Redesigning a nanobody against MoaD

The target is the molybdopterin synthase subunit MoaD from Micromonosporaceae.

Target sequence: MVTVLLSAGWAHRGQRRFVCPEGTVRDIIREFVATYPAYRRRLLDSAGEPLTYYNVYLDGVLVENADRARVWVGSDSTVAIVPPLAGG

Starting nanobody, numbered sequentially rather than by an antibody scheme: EVQLVESGGGLVQPGGSLTLSCAASGFTVSDYGMAWYRQAPGKKRELVAGIATDGRTKYDDSVKGRFTISRDNAKNSVYLQMNSLRAEDTAVYYCARPRSRRDPGELQVWGQGTLVTVSS

A model of the two together, with the target as the first chain:
Amino acid sequence: MVTVLLSAGWAHRGQRRFVCPEGTVRDIIREFVATYPAYRRRLLDSAGEPLTYYNVYLDGVLVENADRARVWVGSDSTVAIVPPLAGG
Amino acid sequence: EVQLVESGGGLVQPGGSLTLSCAASGFTVSDYGMAWYRQAPGKKRELVAGIATDGRTKYDDSVKGRFTISRDNAKNSVYLQMNSLRAEDTAVYYCARPRSRRDPGELQVWGQGTLVTVSS
């Protein structure tokens, strides 16, 4: 299983950590939204593809937007979704 | 110590089939997600297929329905069955153990690669 980690400002009732099945970064974001539809407009465009305004880190390493469908995330890894205002 | 060894590549005509094998040593494949990648000349290495620790599989859209990833835990091995091969499938294929936080400091492990050439 993979951990999805949201920024503190996106937490609902303090929950920042979520568990999703293994897959590509794209698959994980889409599965996360399928489980938690309240995040759909924040994370996916109208076609169901991850939006590009936020950054995604795999175990602390930035995943480029173009690579989100190409990076397989293994078990026990963390996918962090970070708004652009969190970066300097 | 930790090693992945790919085999089974070769020259094949379009429409043909190949089975790639990945023998792992130094770790147990069932404890990790495993994946196959490929790299064509002049292109980035791209994901082809992955198999999760629980056995769920995922495929790149370009290979869905044609390729099958599988795992044999008794042989500590991962396989890629490739059917209906096309010229665009020509690439060096790599077996990989993706990074995992279970072993902090563990890097993604790659094999040496095996060449698949699809040519008439």

All structures and binding outcomes here are computed predictions, and none has been measured.

Step 1. Does asparagine in place of Lys58, in the binder's CDR2 loop, leave the target bound more firmly than the starting design does?

Result: No, less firmly, by prediction. The replacement shortens the side chain and removes a positive charge, but neither version docks reliably, so contacts cannot explain the loss. The starting design remains the incumbent, the best so far and the basis for the next step.

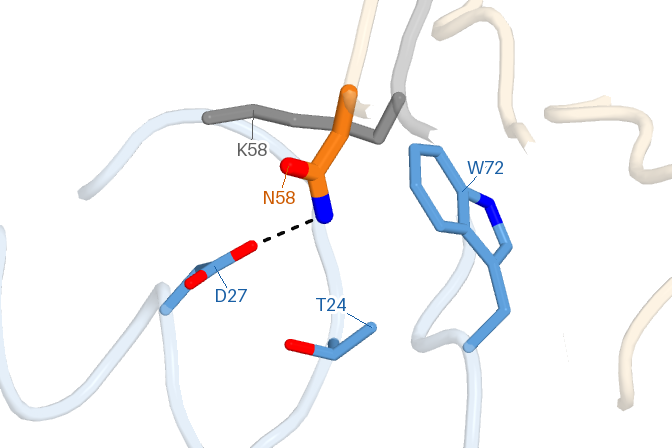
Asparagine in place of Lys58, with the old side chain gray, the new one orange and target residues Thr24, Asp27 and Trp72 blue. Here and below, any dashes link polar atoms that lie close in one sampled model; the text follows the consensus of the predictions, so the two can differ.

Step 2. Does methionine in place of Pro98, in CDR3, enhance affinity over the incumbent?

Result: No, predicted affinity is diminished. Proline restricts the backbone, so removing it may loosen the loop, though there is still no dependable complex to inspect.

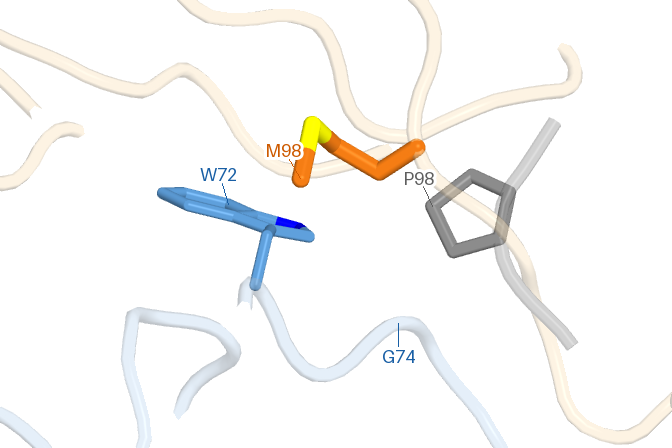
Methionine in place of Pro98, with target Trp72 and Gly74.

Step 3. With arginine in place of Ser100, in CDR3, does the nanobody bind more tightly or more loosely?

Result: Neither; it is predicted to bind about as well. Trading a small polar side chain for a long, positive one leaves the binding mode unresolved, and serine stays.

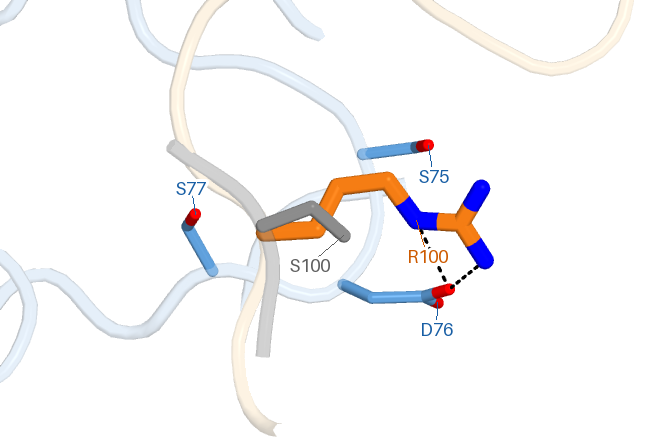
Arginine in place of Ser100, with target Ser75, Asp76 and Ser77.

Step 4. Is the target held more firmly with isoleucine in place of Ala35, in CDR1?

Result: Yes, far more firmly in the model. A credible complex now emerges, with Ile35 resting against the target's Trp72. The larger hydrophobic side chain probably reaches an aromatic surface that alanine's lone methyl group cannot. This design becomes the incumbent.

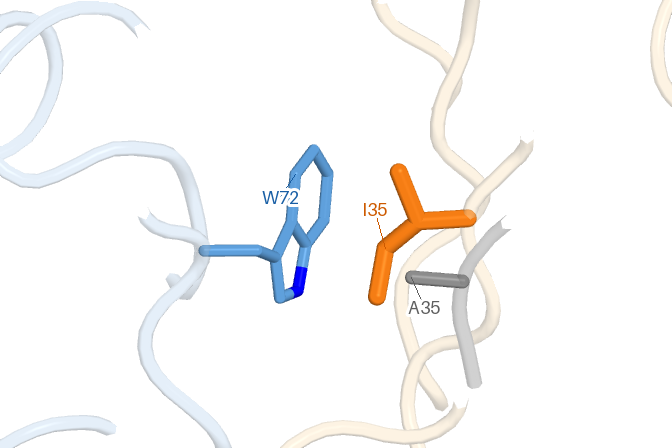
Isoleucine in place of Ala35, with target Trp72.

Step 5. Do leucine in place of Pro98 and valine in place of Arg99, both in CDR3, enhance affinity?

Result: No, computed affinity is greatly diminished. In the incumbent, Pro98 lies against target Trp72 and Gly74, while Arg99 forms a salt bridge with target Asp59. Without the rigid ring and the positive charge, the nanobody cannot be placed reliably. Either replacement could be responsible, and neither is kept.

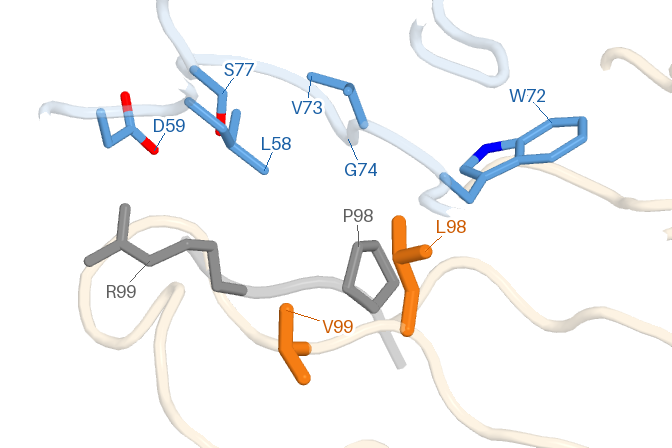
Leucine in place of Pro98 and valine in place of Arg99, with target Asp59, Trp72 and Gly74.

Step 6. Does isoleucine in place of Gln108, in CDR3, tighten or loosen binding?

Result: Neither; predicted binding is about the same. Glutamine grazes target Trp72, whereas isoleucine settles against target Val71. The new hydrophobic contact brings no clear benefit, so Gln108 stays.

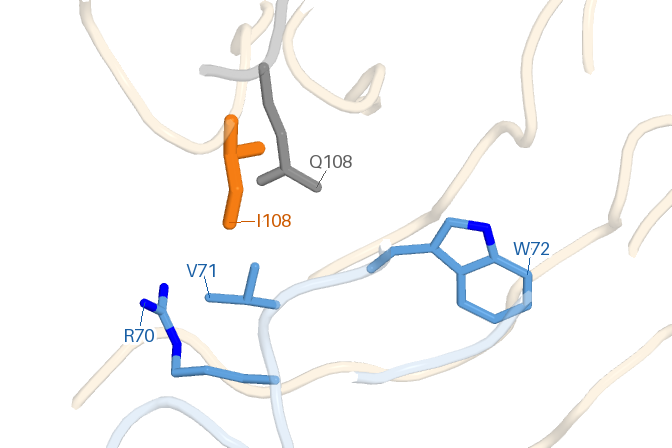
Isoleucine in place of Gln108, with target Arg70, Val71 and Trp72.

Step 7. Does leucine in place of Pro98, on its own, leave the target bound more firmly?

Result: No, far less firmly, by prediction. Proline's fit against target Trp72 and Gly74 gives way to an uncertain complex, even with Arg99 intact. Leucine and methionine are both hydrophobic and both fall short, suggesting that proline's shape or backbone constraint is what matters. It stays.

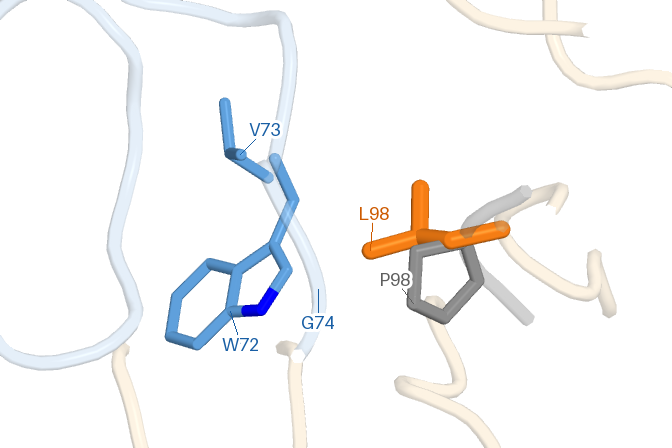
Leucine in place of Pro98, with target Trp72, Val73 and Gly74.

Step 8. Is affinity enhanced by serine in place of Gly33, in CDR1, together with alanine in place of Arg56, in CDR2?

Result: No, modelled affinity drops sharply. Gly33 skims target Glu22 and Trp72, and Arg56 hydrogen bonds to the backbone of that glutamate; the variant has no trustworthy placement. Serine may crowd a close approach, and alanine's side chain cannot hydrogen bond, but the effects cannot be separated. Both are discarded.

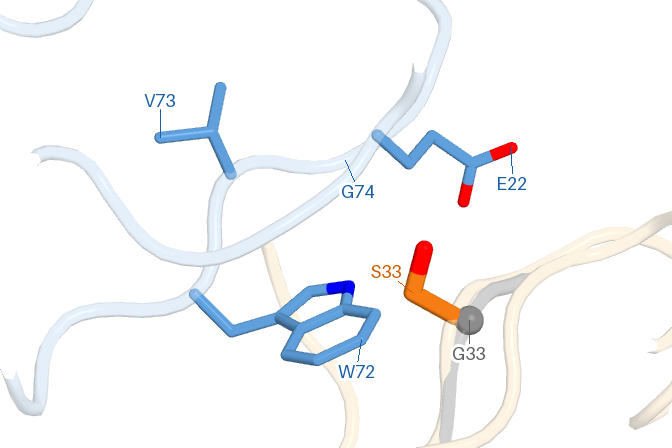
Serine in place of Gly33, overlaid on the earlier design's pose, with target Glu22 and Trp72.

Step 9. With isoleucine in place of Leu107, in CDR3, is binding tighter or looser?

Result: Neither; it is expected to be similar. Leucine leans on target Val61, while its differently branched isomer finds no consistent partner. That contact alone seems to contribute little, and the incumbent stands.

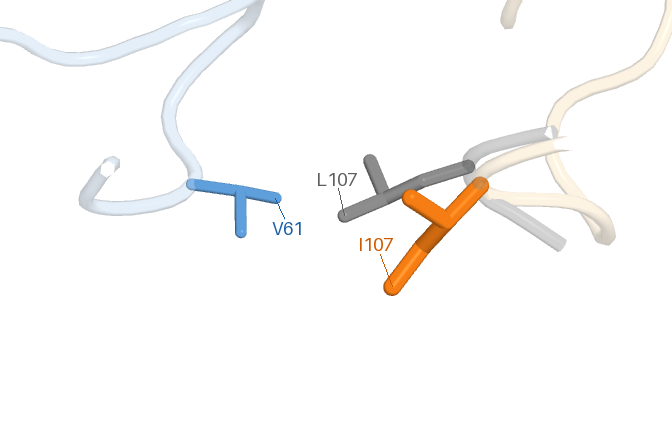
Isoleucine in place of Leu107, with target Val61.

Step 10. Does leucine in place of Gln108 give a firmer hold on the target?

Result: No, the predicted hold is about as firm. Like glutamine, leucine only brushes target Trp72. The binder's neighboring Leu107 gains contacts with target Leu58 and Val71, but these bring no clear advantage, and glutamine remains.

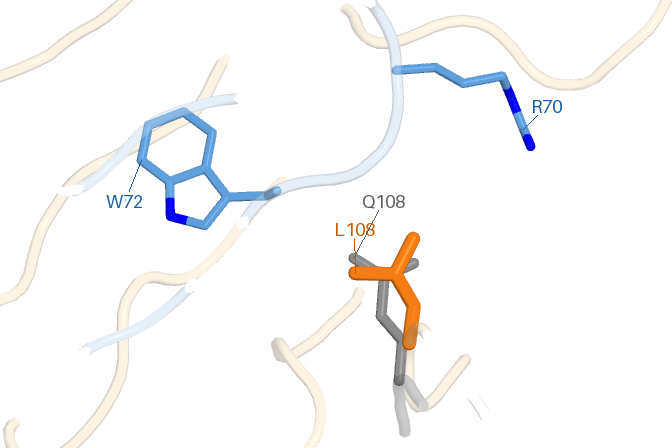
Leucine in place of Gln108, with target Arg70 and Trp72.

Step 11. Does the variant with proline in place of Arg99 and glutamate in place of Gln108 show enhanced affinity?

Result: No, predicted affinity is much diminished. The incumbent pairs Arg99 with target Asp59 and has Gln108 lightly touching target Trp72, but the variant does not dock convincingly. Proline may distort CDR3, and both replacements make the loop more negative near an acidic target residue. Neither can be singled out, and neither is retained.

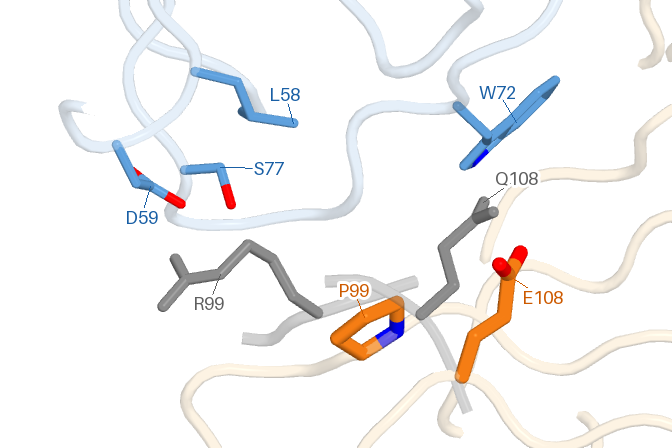
Proline in place of Arg99 and glutamate in place of Gln108, with target Asp59 and Trp72.

Step 12. With threonine in place of Ser100 and glutamate in place of Asp103, both in CDR3, does the nanobody bind more tightly or more loosely?

Result: More tightly than the incumbent, the model predicts. Neither position consistently touches the target, before or after. Elsewhere, binder Leu107 gains packing against target Leu58 and Val71. Meanwhile, the binder's Pro98 loses its packing with target Trp72, its Arg99 loses the salt bridge to target Asp59, and its Arg101 no longer rests on target Asp76.

These conservative replacements may reshape the loop, but the contacts do not fully explain the gain, since the same Leu107 packing brings no benefit in step 10. The pair is carried forward and shares the credit.

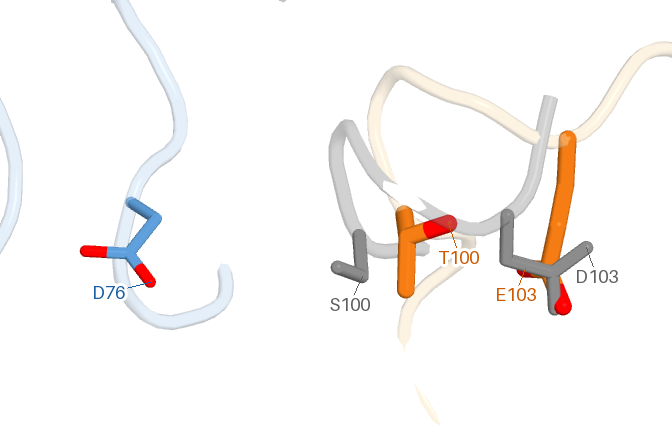
Threonine in place of Ser100 and glutamate in place of Asp103, with target Asp76.

Step 13. Is the target bound more firmly with methionine in place of Gln108?

Result: No, about as firmly in the prediction. Glutamine now skims target Arg70, Val71 and Trp72, and methionine skims only Trp72. Binder Arg56 loses its hydrogen bond to the target's Glu22 backbone, and binder Leu107 its packing with target Val71, at little apparent cost. Gln108 stays.

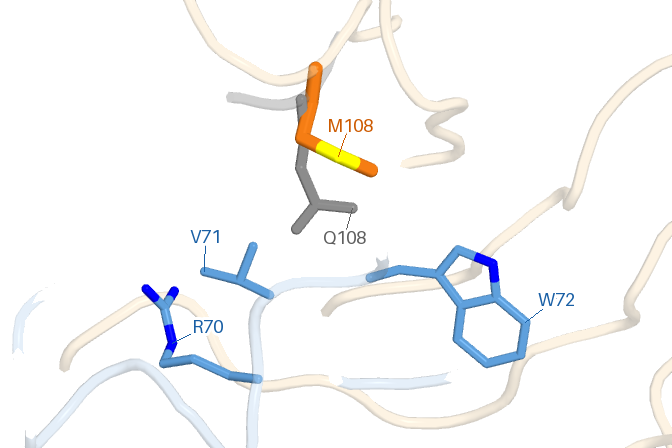
Methionine in place of Gln108, with target Arg70, Val71 and Trp72.

Step 14. Do aspartate in place of Ala52, in CDR2, and glutamine in place of Pro98 enhance affinity?

Result: No, computed affinity falls steeply. Ala52 sits against target Glu22 and Pro98 against target Gly74, whereas the variant's position is uncertain. Aspartate could repel the glutamate, but losing proline is already costly in other steps, so the blame cannot be assigned. The incumbent stands.

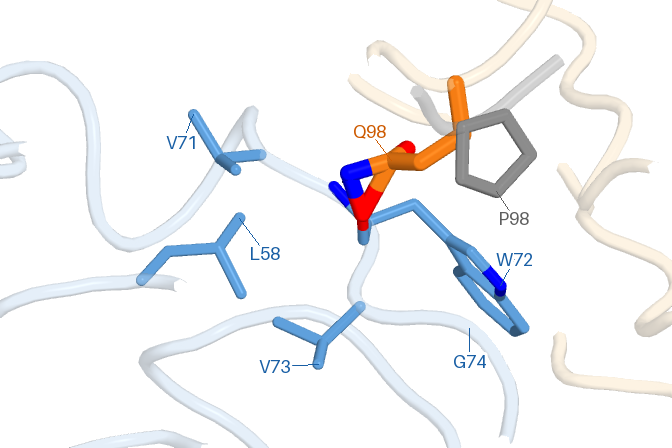
Glutamine in place of Pro98, with target Trp72, Val73 and Gly74.

Step 15. Does phenylalanine in place of Leu107 make binding tighter or looser?

Result: Tighter than the incumbent, by prediction. Leucine contacts target Leu58, Val61 and Val71; phenylalanine keeps these and also reaches Val63. The broad aromatic ring probably covers this hydrophobic patch more fully than leucine or isoleucine can. Phe107 joins the incumbent.

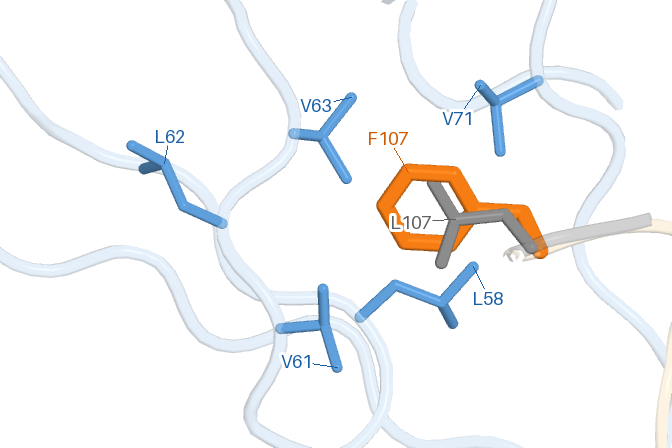
Phenylalanine in place of Leu107, with target Leu58, Val61, Val63 and Val71.

Step 16. Do aspartate in place of Gly33 and glycine in place of Asp54, in CDR1 and CDR2 respectively, leave the target held more firmly?

Result: No, far less firmly in the model. Where Gly33 makes only glancing contact, Asp33 presses against target Trp72 and hydrogen bonds to it. Position 54 loses its light touch on target Glu22. New salt bridges join binder Lys58 to target Glu31 and binder Asp61 to target Arg26, and binder Leu47 meets target Thr24.

However, binder Thr53 loses its hydrogen bonds to target Glu22, and binder Tyr37 its packing with target Arg70. The nanobody seems to shift into a poorer fit despite the new contacts. Either replacement could drive this, and both are dropped.

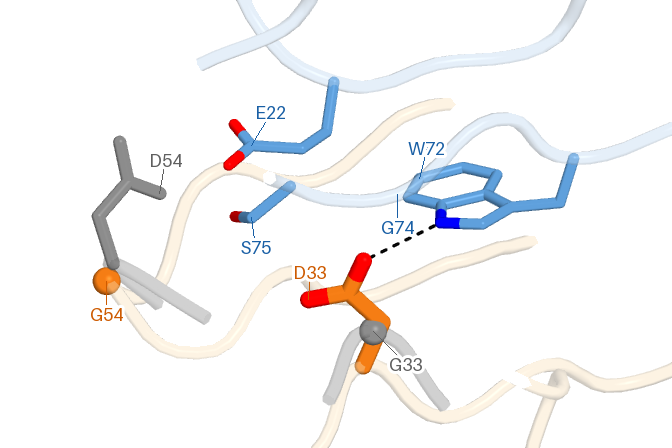
Aspartate in place of Gly33 and glycine in place of Asp54, with target Glu22 and Trp72.

Step 17. Does asparagine in place of Lys58 enhance affinity in the present incumbent?

Result: No, predicted affinity is greatly diminished. Lysine lies along target Thr24, Asp27 and Trp72 and forms a salt bridge with Asp27, despite the target's positive Arg26 nearby. Asparagine still contacts Trp72 but offers Asp27 only a hydrogen bond. Although some packing appears elsewhere, binder Phe107 leaves target Leu58 and Val61, and binder Tyr37 stops resting on target Arg70. Lysine's reach and charge probably both help, consistent with step 1, and it stays.

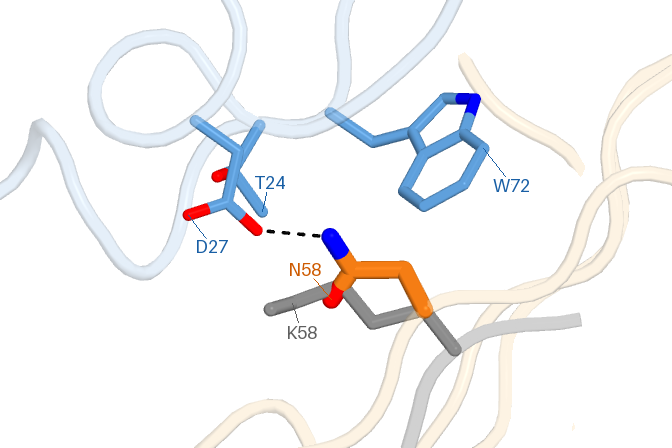
Asparagine in place of Lys58, with target Thr24, Asp27 and Trp72.

Step 18. With phenylalanine in place of Pro98, does the nanobody bind more tightly or more loosely?

Result: Much more loosely, unfortunately, according to the model. Proline rests on target Gly74, while phenylalanine spreads across Trp72, Val73 and Gly74. The wider contact does not explain the loss, which again suggests that proline's compact, rigid ring supports the loop's shape. Pro98 is retained.

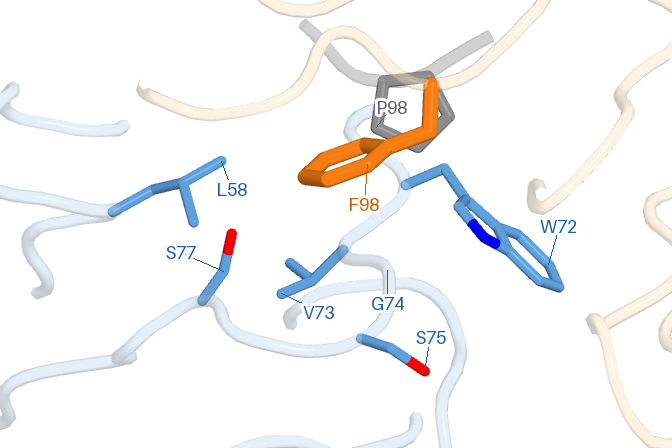
Phenylalanine in place of Pro98, with target Trp72, Val73 and Gly74.

Step 19. Does valine in place of Ile35 leave the target bound more firmly?

Result: No, about as firmly, by prediction. Both branched hydrophobic side chains sit against target Trp72, so the slightly smaller valine appears large enough. The incumbent keeps isoleucine.

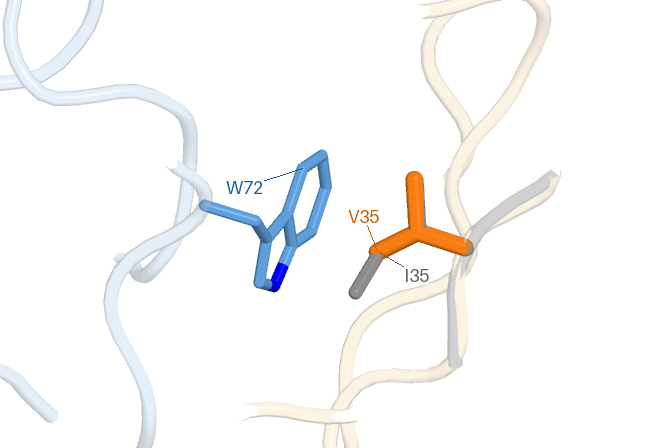
Valine in place of Ile35, with target Trp72.

The best design overall comes from step 15 and is predicted to bind far better than the start, with moderate confidence in its modelled interface. It carries isoleucine in place of Ala35, threonine in place of Ser100, glutamate in place of Asp103 and phenylalanine in place of Leu107.

Final sequence: EVQLVESGGGLVQPGGSLTLSCAASGFTVSDYGMIWYRQAPGKKRELVAGIATDGRTKYDDSVKGRFTISRDNAKNSVYLQMNSLRAEDTAVYYCARPRTRREPGEFQVWGQGTLVTVSS

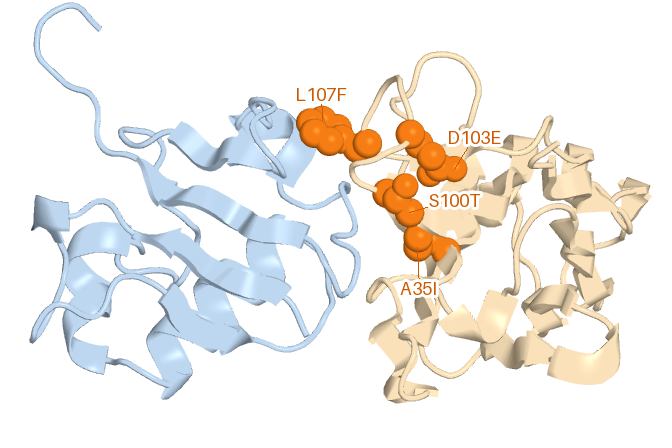
The final complex, with the target pale blue, the binder pale orange and side chains that differ from the start as orange spheres.

Against this target, the predictions favor a branched hydrophobic residue, isoleucine or valine, at binder position 35 to meet target Trp72, and phenylalanine at 107 to cover target Leu58, Val61, Val63 and Val71. They also favor keeping the binder's long, positive Lys58 opposite target Asp27 and its Pro98 against target Gly74. Thr100 and Glu103 in the binder help as a pair, apparently indirectly. Hydrogen bonds from binder Thr53 to target Glu22 and from binder Tyr37 to the target's Arg70 backbone add polar support in the model, though neither residue is tested by replacement.

The predictions argue against shrinking binder position 35 to alanine, replacing Pro98 or trading Lys58 for asparagine. Changes at the binder's Gly33, Ala52, Asp54, Arg56 and Arg99 call for caution, although that evidence comes only from paired replacements. Binder position 108 tolerates hydrophobic side chains but gains no predicted affinity from them.